Biochemist: The target is a surface-adhesin protein E-like domain-containing protein from Pseudomonadota. Its site consists of a sheet with an accessible edge strand, flanked by helices and loops.

The target sequence is: MCKWTCVTVLLALLAGGQALAAEWSPLKIDEHTVREVDKASIARIGPTVMFTARHTFADLNEYKVKRHEAKYLQIQYRANCDSRILAQLATAAYDEKMVLISKLQIQSPQDAPITKGSIDELMLNFVCNGGK

The starting design, a 93-residue minibinder, is: MSKYTLKLDFEYDNPDAILEKSGSLDKDDLEKLLEALEEALDYVFEHVKLYLKTSPKFRGKKWKITSVKIDIVVEPGKIKIKVELDLEEIPED

This is the structural model for those sequences.
């Protein structure tokens, strides 16, 4: 079982480009974090846009769980460009070597209006303007 | 006043999360399993905190957790945890 799942993942990685080459665009950089959106992940159907964002931590100790420190969070979002709402759908935590630590799937995503001046507004404007 | 129920699915990959494969669990196997469960639950609570801090719906607000339901399934090398949280928003002032 795990063997087949591992083989499938390895074959996708060994295909060397089956996965989209991520195009991380930084939207906000401060002393403690970098907030980015993957332009290659942006997928729009009508007013709805799906995309992946990444939160990179400068301080590895902030999100330490025993022997594992999360360096990266990759967050899947759903945005509505007309109503300007945003929901988090899933999160994957990775260590410094990009080894998956854990995955969170939100079974009950909660849409919320973006807050002016927030990173949510930056992300929504970026993805709703085609990644620009 | 505002009440929400969150349903969250976690997967924690841990090569030490070993279930017996060929018979009975001995004491050492049980101890390893309990350590893996503790580690997995630590990840779950850290992720819940991160979700509440980063989610557009919940961040920037104070929340009271009024109930927690946790279902745990242990597989070879993996622990799956389903969490159901009931939340109430605490007014800021």
């Amino acid at each position: 079982m795990c063997k087949w799942t591992c083989v499938t993942v390895l074959l996708a990685l060994l295909a060397g480009g089956q996965a989209l080459a991520a195009e991380w665009s930084p939207l906000k950089i401060d002393e403690h974090t970098v907030r980015e959106v993957d332009k290659a992940s942006i997928a729009r159907i009508g007013p709805t846009v799906m995309f992946t964002a990444r939160h990179t931590f400068a301080d590895l100790n902030e999100y330490k769980v025993k022997r594992h420190e999360a360096k990266y969070l990759q967050i899947q979002y759903r945005a509505n460009c007309d109503s300007r709402i945003l929901a988090q759908l899933a999160t994957a935590a990775y260590d410094e070597k990009m080894v998956l630590i854990s995955k969170l799937q939100i079974q009950s995503p909660q849409d919320a209006p973006i807050t002016k001046g927030s990173i949510d507004e930056l992300m929504l404007n970026f993805v709703c303007n085609g990644g620009k | 006043m505002s009440k929400y129920t969150l349903k969250l699915d976690f997967e924690y990959d841990n090569p030490d999360a070993i279930l017996e494969k060929s018979g009975s669990l001995d004491k050492d196997d049980l101890e390893k399993l309990l350590e893996a469960l503790e580690e997995a639950l630590d990840y779950v609570f850290e992720h819940v905190k991160l979700y509440l801090k980063t989610s557009p719906k919940f961040r920037g607000k104070k929340w009271k957790i009024t109930s927690v339901k946790i279902d745990i399934v242990v597989e070879p090398g993996k622990i799956k945890i389903k969490v159901e949280l009931d939340l109430e928003e605490i007014p800021e002032d």

How do they meet?

Structural biologist: The binder's first strand pairs with target K103, Q105 and Q107, while its first helix and the following loop lie across the neighboring surface. All structures and outcomes here are computed predictions, untested by experiment. Each variant is made from and compared with the baseline, the best design so far.

Biochemist: Binder H47, in the helix, hydrogen-bonds to target S102 and rests against S102 and L104. Does H47W weaken or strengthen binding?

Structural biologist: It weakens predicted binding, and no reliable placement of the binder emerges. Tryptophan is probably too bulky here and may be unable to replace histidine's hydrogen bond.

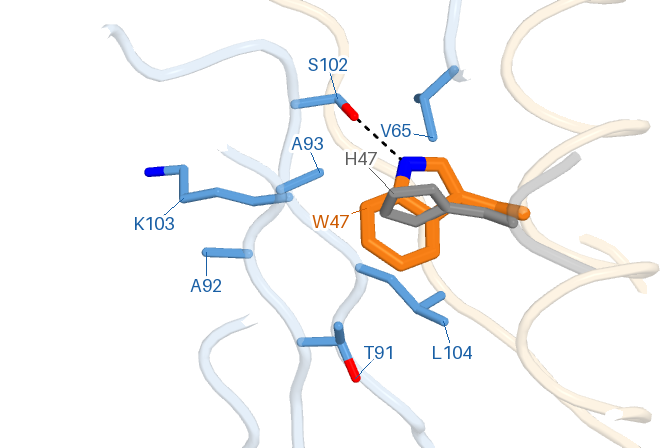
H47W near target T91, S102 and L104, with the old side chain gray, the new one orange and target residues blue. Each close-up shows one of several predicted models, with close polar atoms joined by dashes; the text goes by what most predictions agree on, which may be fewer bonds.

Biochemist: Binder L8, on the pairing strand, touches target L104 and I106. Suppose I claim that L8W makes a better binder. Do you agree?

Structural biologist: I disagree; it is predicted to bind far worse, and the complex's arrangement becomes uncertain. Although the patch is hydrophobic, a large indole probably cannot fit while the strands stay paired.

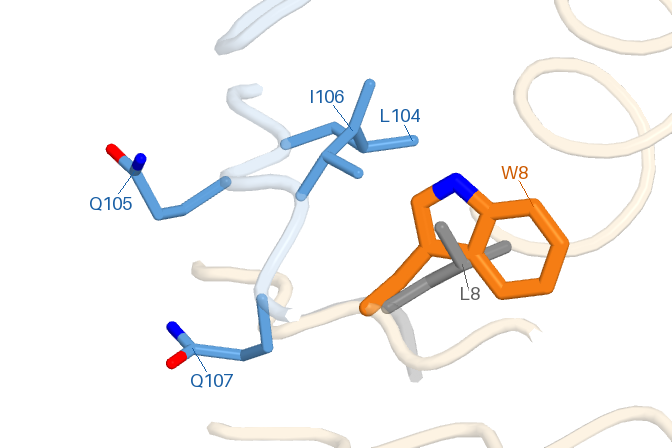
L8W beside target L104, Q105, I106 and Q107.

Biochemist: Binder E46, in the helix, lies against target V65. Could E46M cost the binder some grip?

Structural biologist: No, the predicted grip tightens greatly, and this becomes the baseline. Methionine reaches target F57 and Y63, and binder H47 gains contacts with target T91 and A92, although binder D42 loses its salt bridge to target K66. A flexible nonpolar chain likely suits these aromatic neighbors better than a carboxylate, which is costly to remove from water.

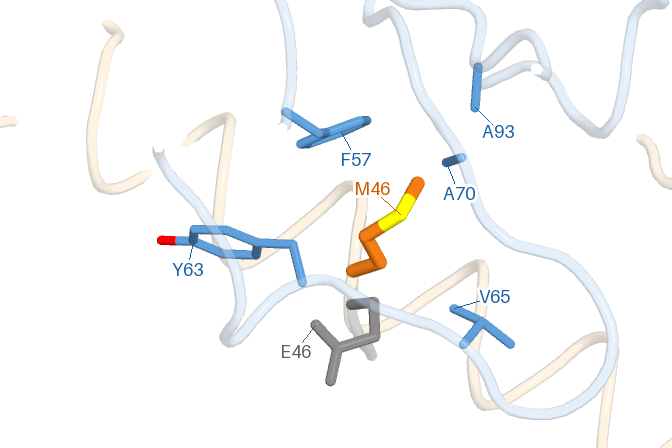
E46M among target F57, Y63 and V65.

Biochemist: Binder Y12, on the strand, hydrogen-bonds to target H68 and touches I101 and S102, while binder M46 meets that aromatic pair. Is Y12H+M46Y bad news for binding?

Structural biologist: Yes, very bad news in the prediction. Binder H12 bonds to the target's I101 backbone instead, Y46 touches target Y63 and V65, and binder H47 loses its added contacts. Poorer packing at either position could be responsible.

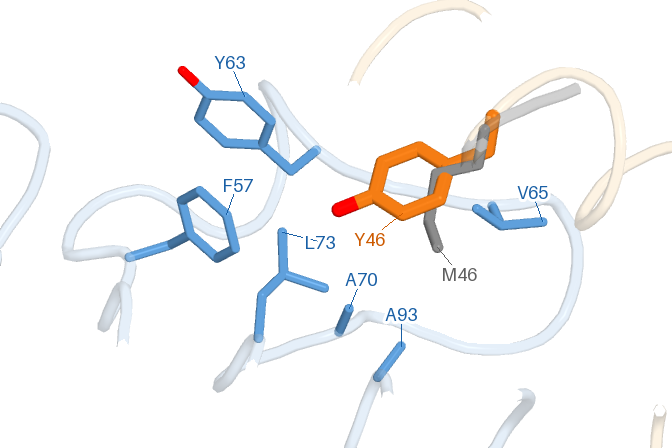
M46Y near target F57, Y63 and V65.

Biochemist: Is Y12F alone, at that same contact with target H68, I101 and S102, likely to be harmful?

Structural biologist: Yes, it is predicted to be harmful. Phenylalanine keeps only the S102 contact, and binder F10 loses its own contact with that residue. The tyrosine hydroxyl probably helps position the ring in this baseline.

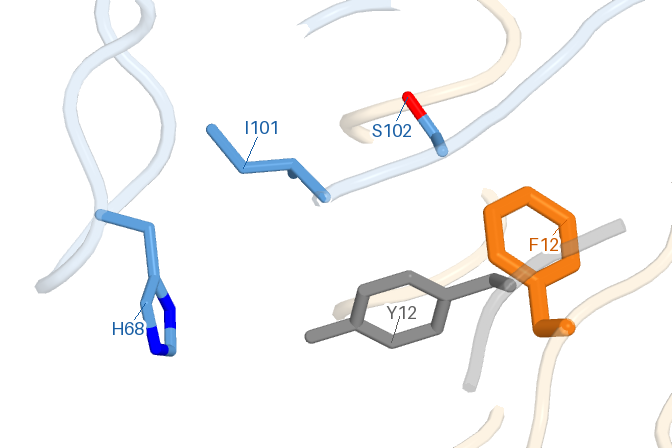
Y12F beside target H68, I101 and S102.

Biochemist: Binder E38, in the helix, forms a salt bridge with target K66. Is E38N an improvement over the baseline?

Structural biologist: No, it is predicted to be on par, so E38 stays. Asparagine makes no lasting target contact. The bridge probably contributes little, as is common where water competes for both charges.

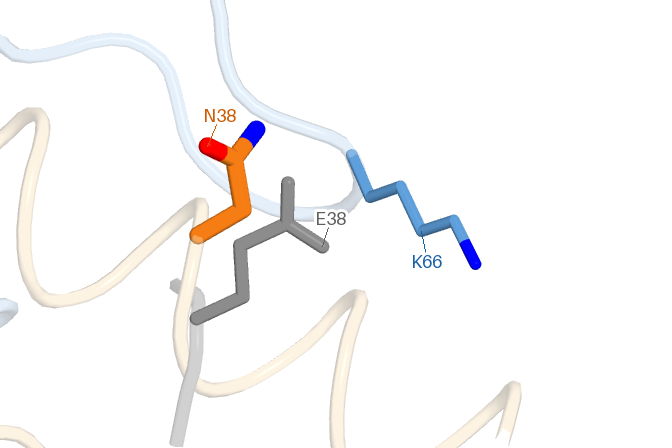
E38N near target K66.

Biochemist: Binder E11 meets target K103 through backbone pairing, side-chain packing and a salt bridge. Does E11K weaken or strengthen binding?

Structural biologist: Neither; predicted binding is steady, and the baseline stands. Lysine loses the bridge and packing but keeps the backbone hydrogen bond, which appears to be what matters at this strand position.

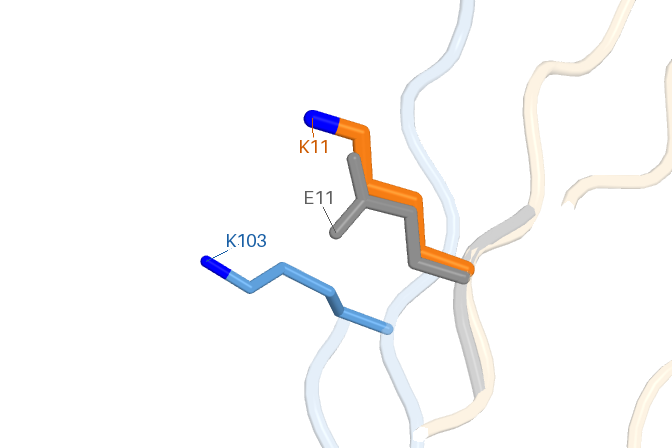
E11K opposite target K103.

Biochemist: Binder F10, on the strand, touches target S102 and L104. Binder K53, in the helix, pairs its charge with target E62 and hydrogen-bonds to Y63. Would you agree that F10Y+K53Y binds better?

Structural biologist: No, it is predicted to bind far worse. Binder Y10 adds contact with target K103, but Y53 finds no stable partner. Losing the lysine's interactions may hurt, as may placing a hydroxyl near target L104; the two effects aren't separated.

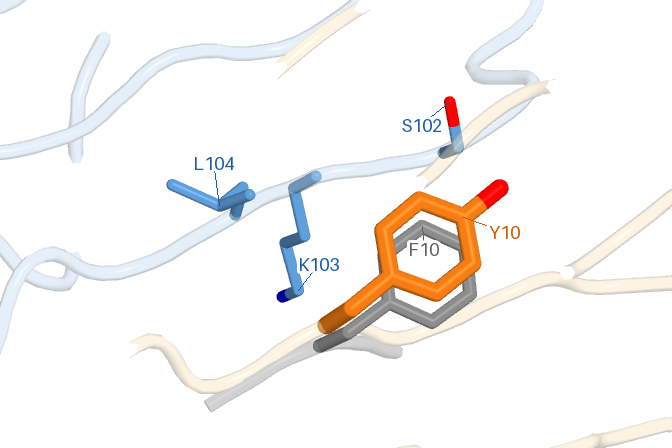
F10Y beside target S102, K103 and L104.

Biochemist: Binder E38 bridges to target K66, and binder K57, in the loop, leans on target Q110 and A112. Could E38D+K57E loosen the grip?

Structural biologist: No, the modelled grip stays as before, and neither substitution is kept. D38 preserves the bridge, and E57 still touches Q110, though not A112. The loop position seems not to require a positive charge.

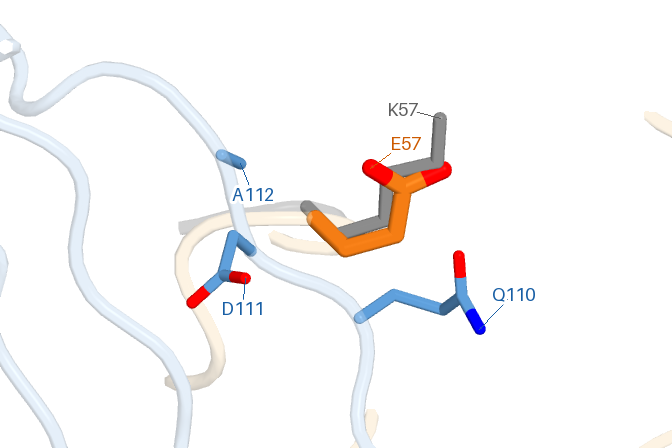
K57E near target Q110, D111 and A112.

Biochemist: Binder T54, at the helix's end, hydrogen-bonds to target Q88. Is T54S bad news?

Structural biologist: It is neither good nor bad for predicted binding, so threonine stays. Serine makes the same hydrogen bond, suggesting that threonine's methyl group is dispensable.

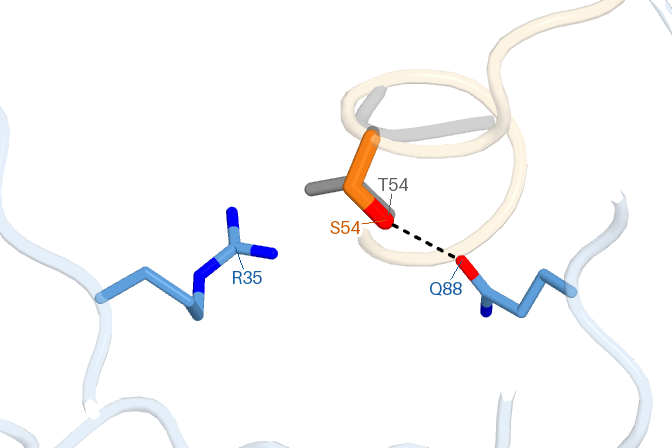
T54S near target R35 and Q88.

Biochemist: Binder D9 pairs with the backbone of target Q105, and both touches and hydrogen-bonds to Q107. Binder F10 sits against target S102 and L104. Is D9G+F10Y likely to do harm?

Structural biologist: Yes, the prediction is worse. Glycine keeps the backbone pairing but loses Q107, while Y10 again adds target K103. Binder K7 gains bonds to target S108, but binder E11 and Y12 lose some packing. Glycine may make the strand too flexible, though F10Y could also contribute.

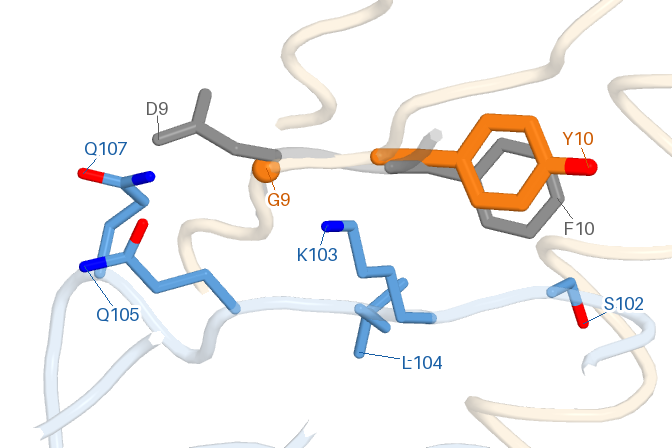
D9G+F10Y along target S102, K103, L104, Q105 and Q107.

Biochemist: Binder M46 nestles against target F57 and Y63. Is M46I an improvement?

Structural biologist: No, predicted binding is on par, and methionine stays. Isoleucine keeps Y63 but not F57, and binder D16 gains a salt bridge to target R67. Nonpolar character may matter more here than exact shape.

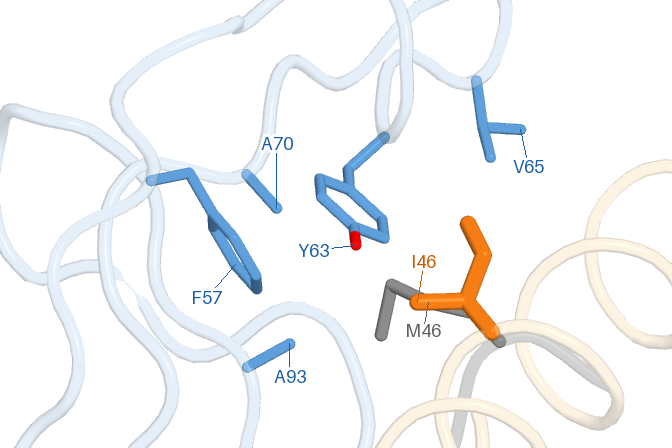
M46I among target F57, Y63 and V65.

Biochemist: Binder L8 covers target L104 and I106. Does L8K weaken or strengthen binding?

Structural biologist: It greatly weakens predicted binding. Lysine still touches L104 and bonds to the target's K103 backbone, but the binder shifts, and its K7 and D9 lose their backbone pairing. A charge on this hydrophobic patch probably disrupts the alignment of the strands.

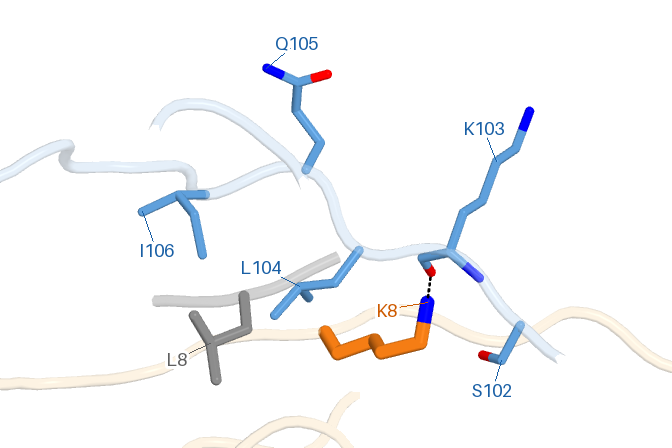
L8K beside target K103, L104 and I106.

Biochemist: Back at binder M46 and its target partners F57 and Y63, say I claim that M46Q binds better. Agree or disagree?

Structural biologist: Disagree; computed binding is far worse. Glutamine only grazes target E62, Y63 and V65. It resembles methionine in length, so, taken with glutamate and isoleucine, the result points to polarity as the problem even without a charge.

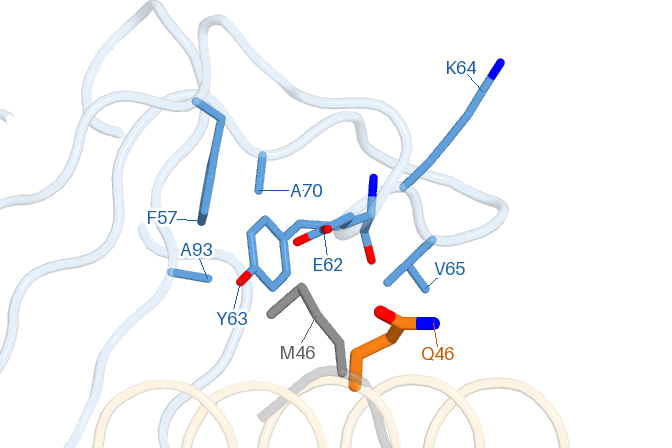
M46Q near target F57, E62, Y63 and V65.

Biochemist: Binder Y4, on the strand, just brushes target Q110, and binder S55, in the loop, hardly reaches target Q88. Could Y4N+S55R cost some grip?

Structural biologist: Yes, the predicted grip loosens sharply. N4 has no lasting contact, while R55 forms a salt bridge with target D120. Binder H47 and T54 lose hydrogen bonds to target T91 and Q88, respectively. Accommodating arginine may unsettle the helix, but losing the tyrosine could matter too.

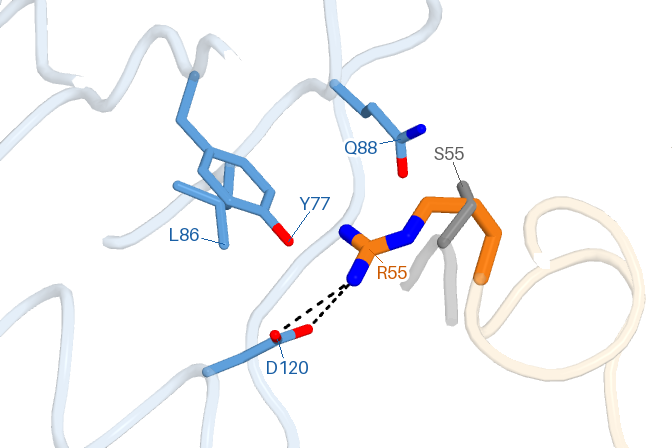
S55R among target Y77, L86, Q88 and D120.

Biochemist: Binder Y51, in the helix, lies against target Q88 and I106. Is Y51A bad news?

Structural biologist: Yes, it's bad news for predicted binding. Alanine loses I106 and scarcely reaches Q88. Binder T54 and S55 pick up contacts, but these apparently cannot replace the ring's broad packing surface.

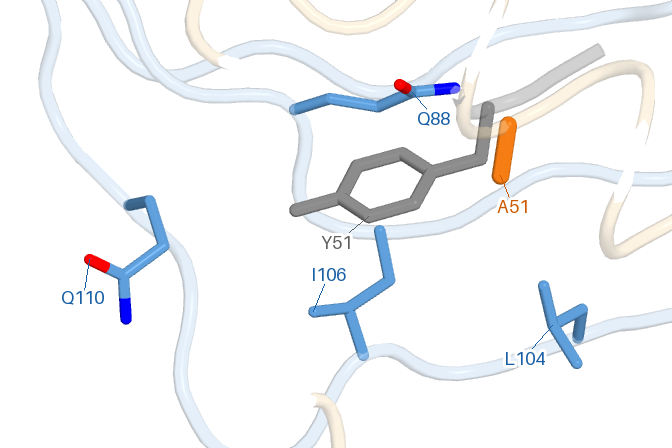
Y51A near target Q88, L104 and I106.

Biochemist: Binder D13, on the strand, only skims target L100 and I101. Is D13N likely to be harmful?

Structural biologist: No, it is predicted to be beneficial, and it joins E46M in the baseline. N13 hydrogen-bonds to the L100 backbone and pairs its own backbone with I101. Asparagine's amide can donate a hydrogen bond where aspartate's carboxylate cannot, which probably helps extend the strand pairing.

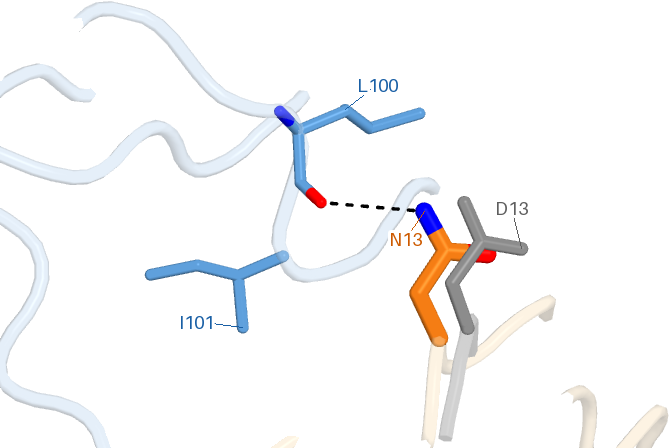
D13N beside target L100 and I101.

Biochemist: Binder P56, in the loop, rests on target L86. Is P56D an improvement over this baseline?

Structural biologist: No, it's a predicted step backward. Aspartate loses L86 and sits against target D120, while binder T54 and S55 lose contacts with target Q88. Repulsion between the acids is a likely cause, perhaps along with the loss of proline's rigidity.

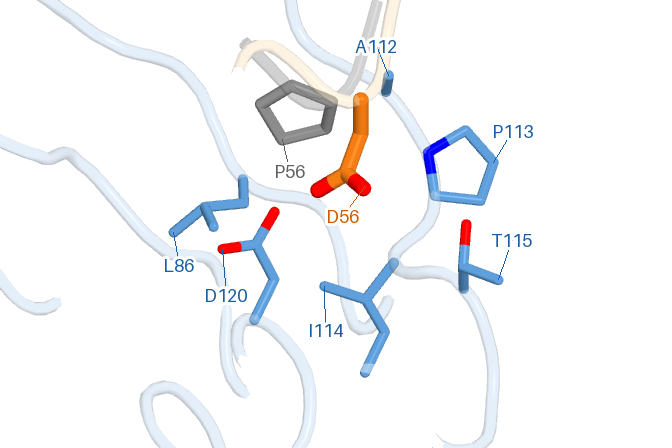
P56D near target L86, A112 and D120.

Biochemist: Binder L8 touches target L104 and I106, and binder L50, in the helix, touches target H55, Y63, I75 and T91. Does L8A+L50F weaken or strengthen binding?

Structural biologist: It strengthens predicted binding, and both substitutions are kept. A8 retains both partners, and F50 adds target L73 to the leucine's contacts. Binder Y4 and L6 also engage target Q110 and I106, respectively. The ring may fill its hollow better while alanine lets the strand settle, but neither can be credited alone.

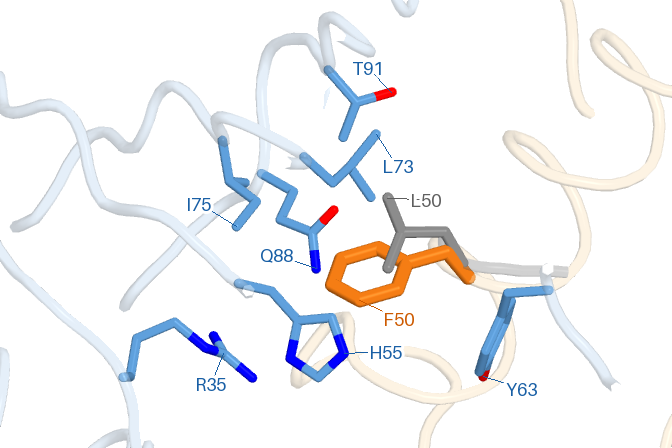
L50F among target H55, Y63, L73, I75 and T91.

Biochemist: Which design is best overall?

Structural biologist: The one carrying L8A+D13N+E46M+L50F. It is predicted to bind far better than the start, with a confidently modelled interface.

Its sequence is: MSKYTLKADFEYNNPDAILEKSGSLDKDDLEKLLEALEEALDYVFMHVKFYLKTSPKFRGKKWKITSVKIDIVVEPGKIKIKVELDLEEIPED

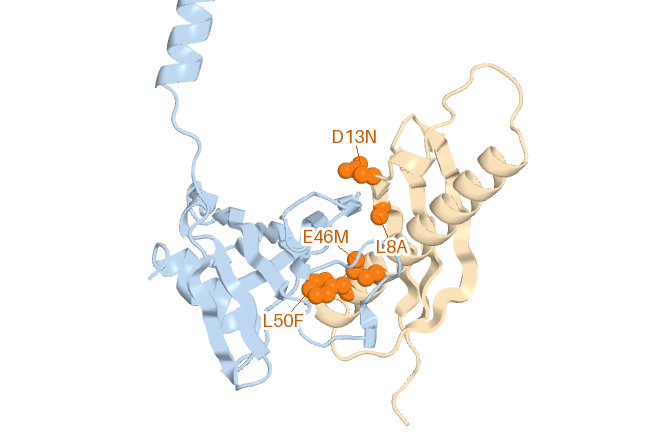
The final complex, with the target pale blue, the binder pale orange and the side chains of L8A+D13N+E46M+L50F as orange spheres.

Biochemist: What does this target want from a binder?

Structural biologist: The predictions favor a strand whose positions 7, 9, 11 and 13 pair with the target backbone from Q107 to I101, with asparagine at 13 and tyrosine at 12. Binder position 8, facing target L104 and I106, suits a modest nonpolar side chain: leucine, or alanine alongside F50.

On the binder's helix, they favor methionine or isoleucine at 46 against target Y63, histidine at 47 bonding to target T91 and S102, a substantial hydrophobic residue at 50, and tyrosine at 51. Either threonine or serine at 54 can bond to target Q88. The charges at binder positions 11, 38 and 57 seem to matter little.

They disfavor tryptophan at binder position 8 or 47, lysine at 8, glutamate or glutamine at 46, trimming 51 to alanine, and an acid at 56 beside target D120. Overall, they favor backbone pairing and well-fitted nonpolar packing over additional salt bridges.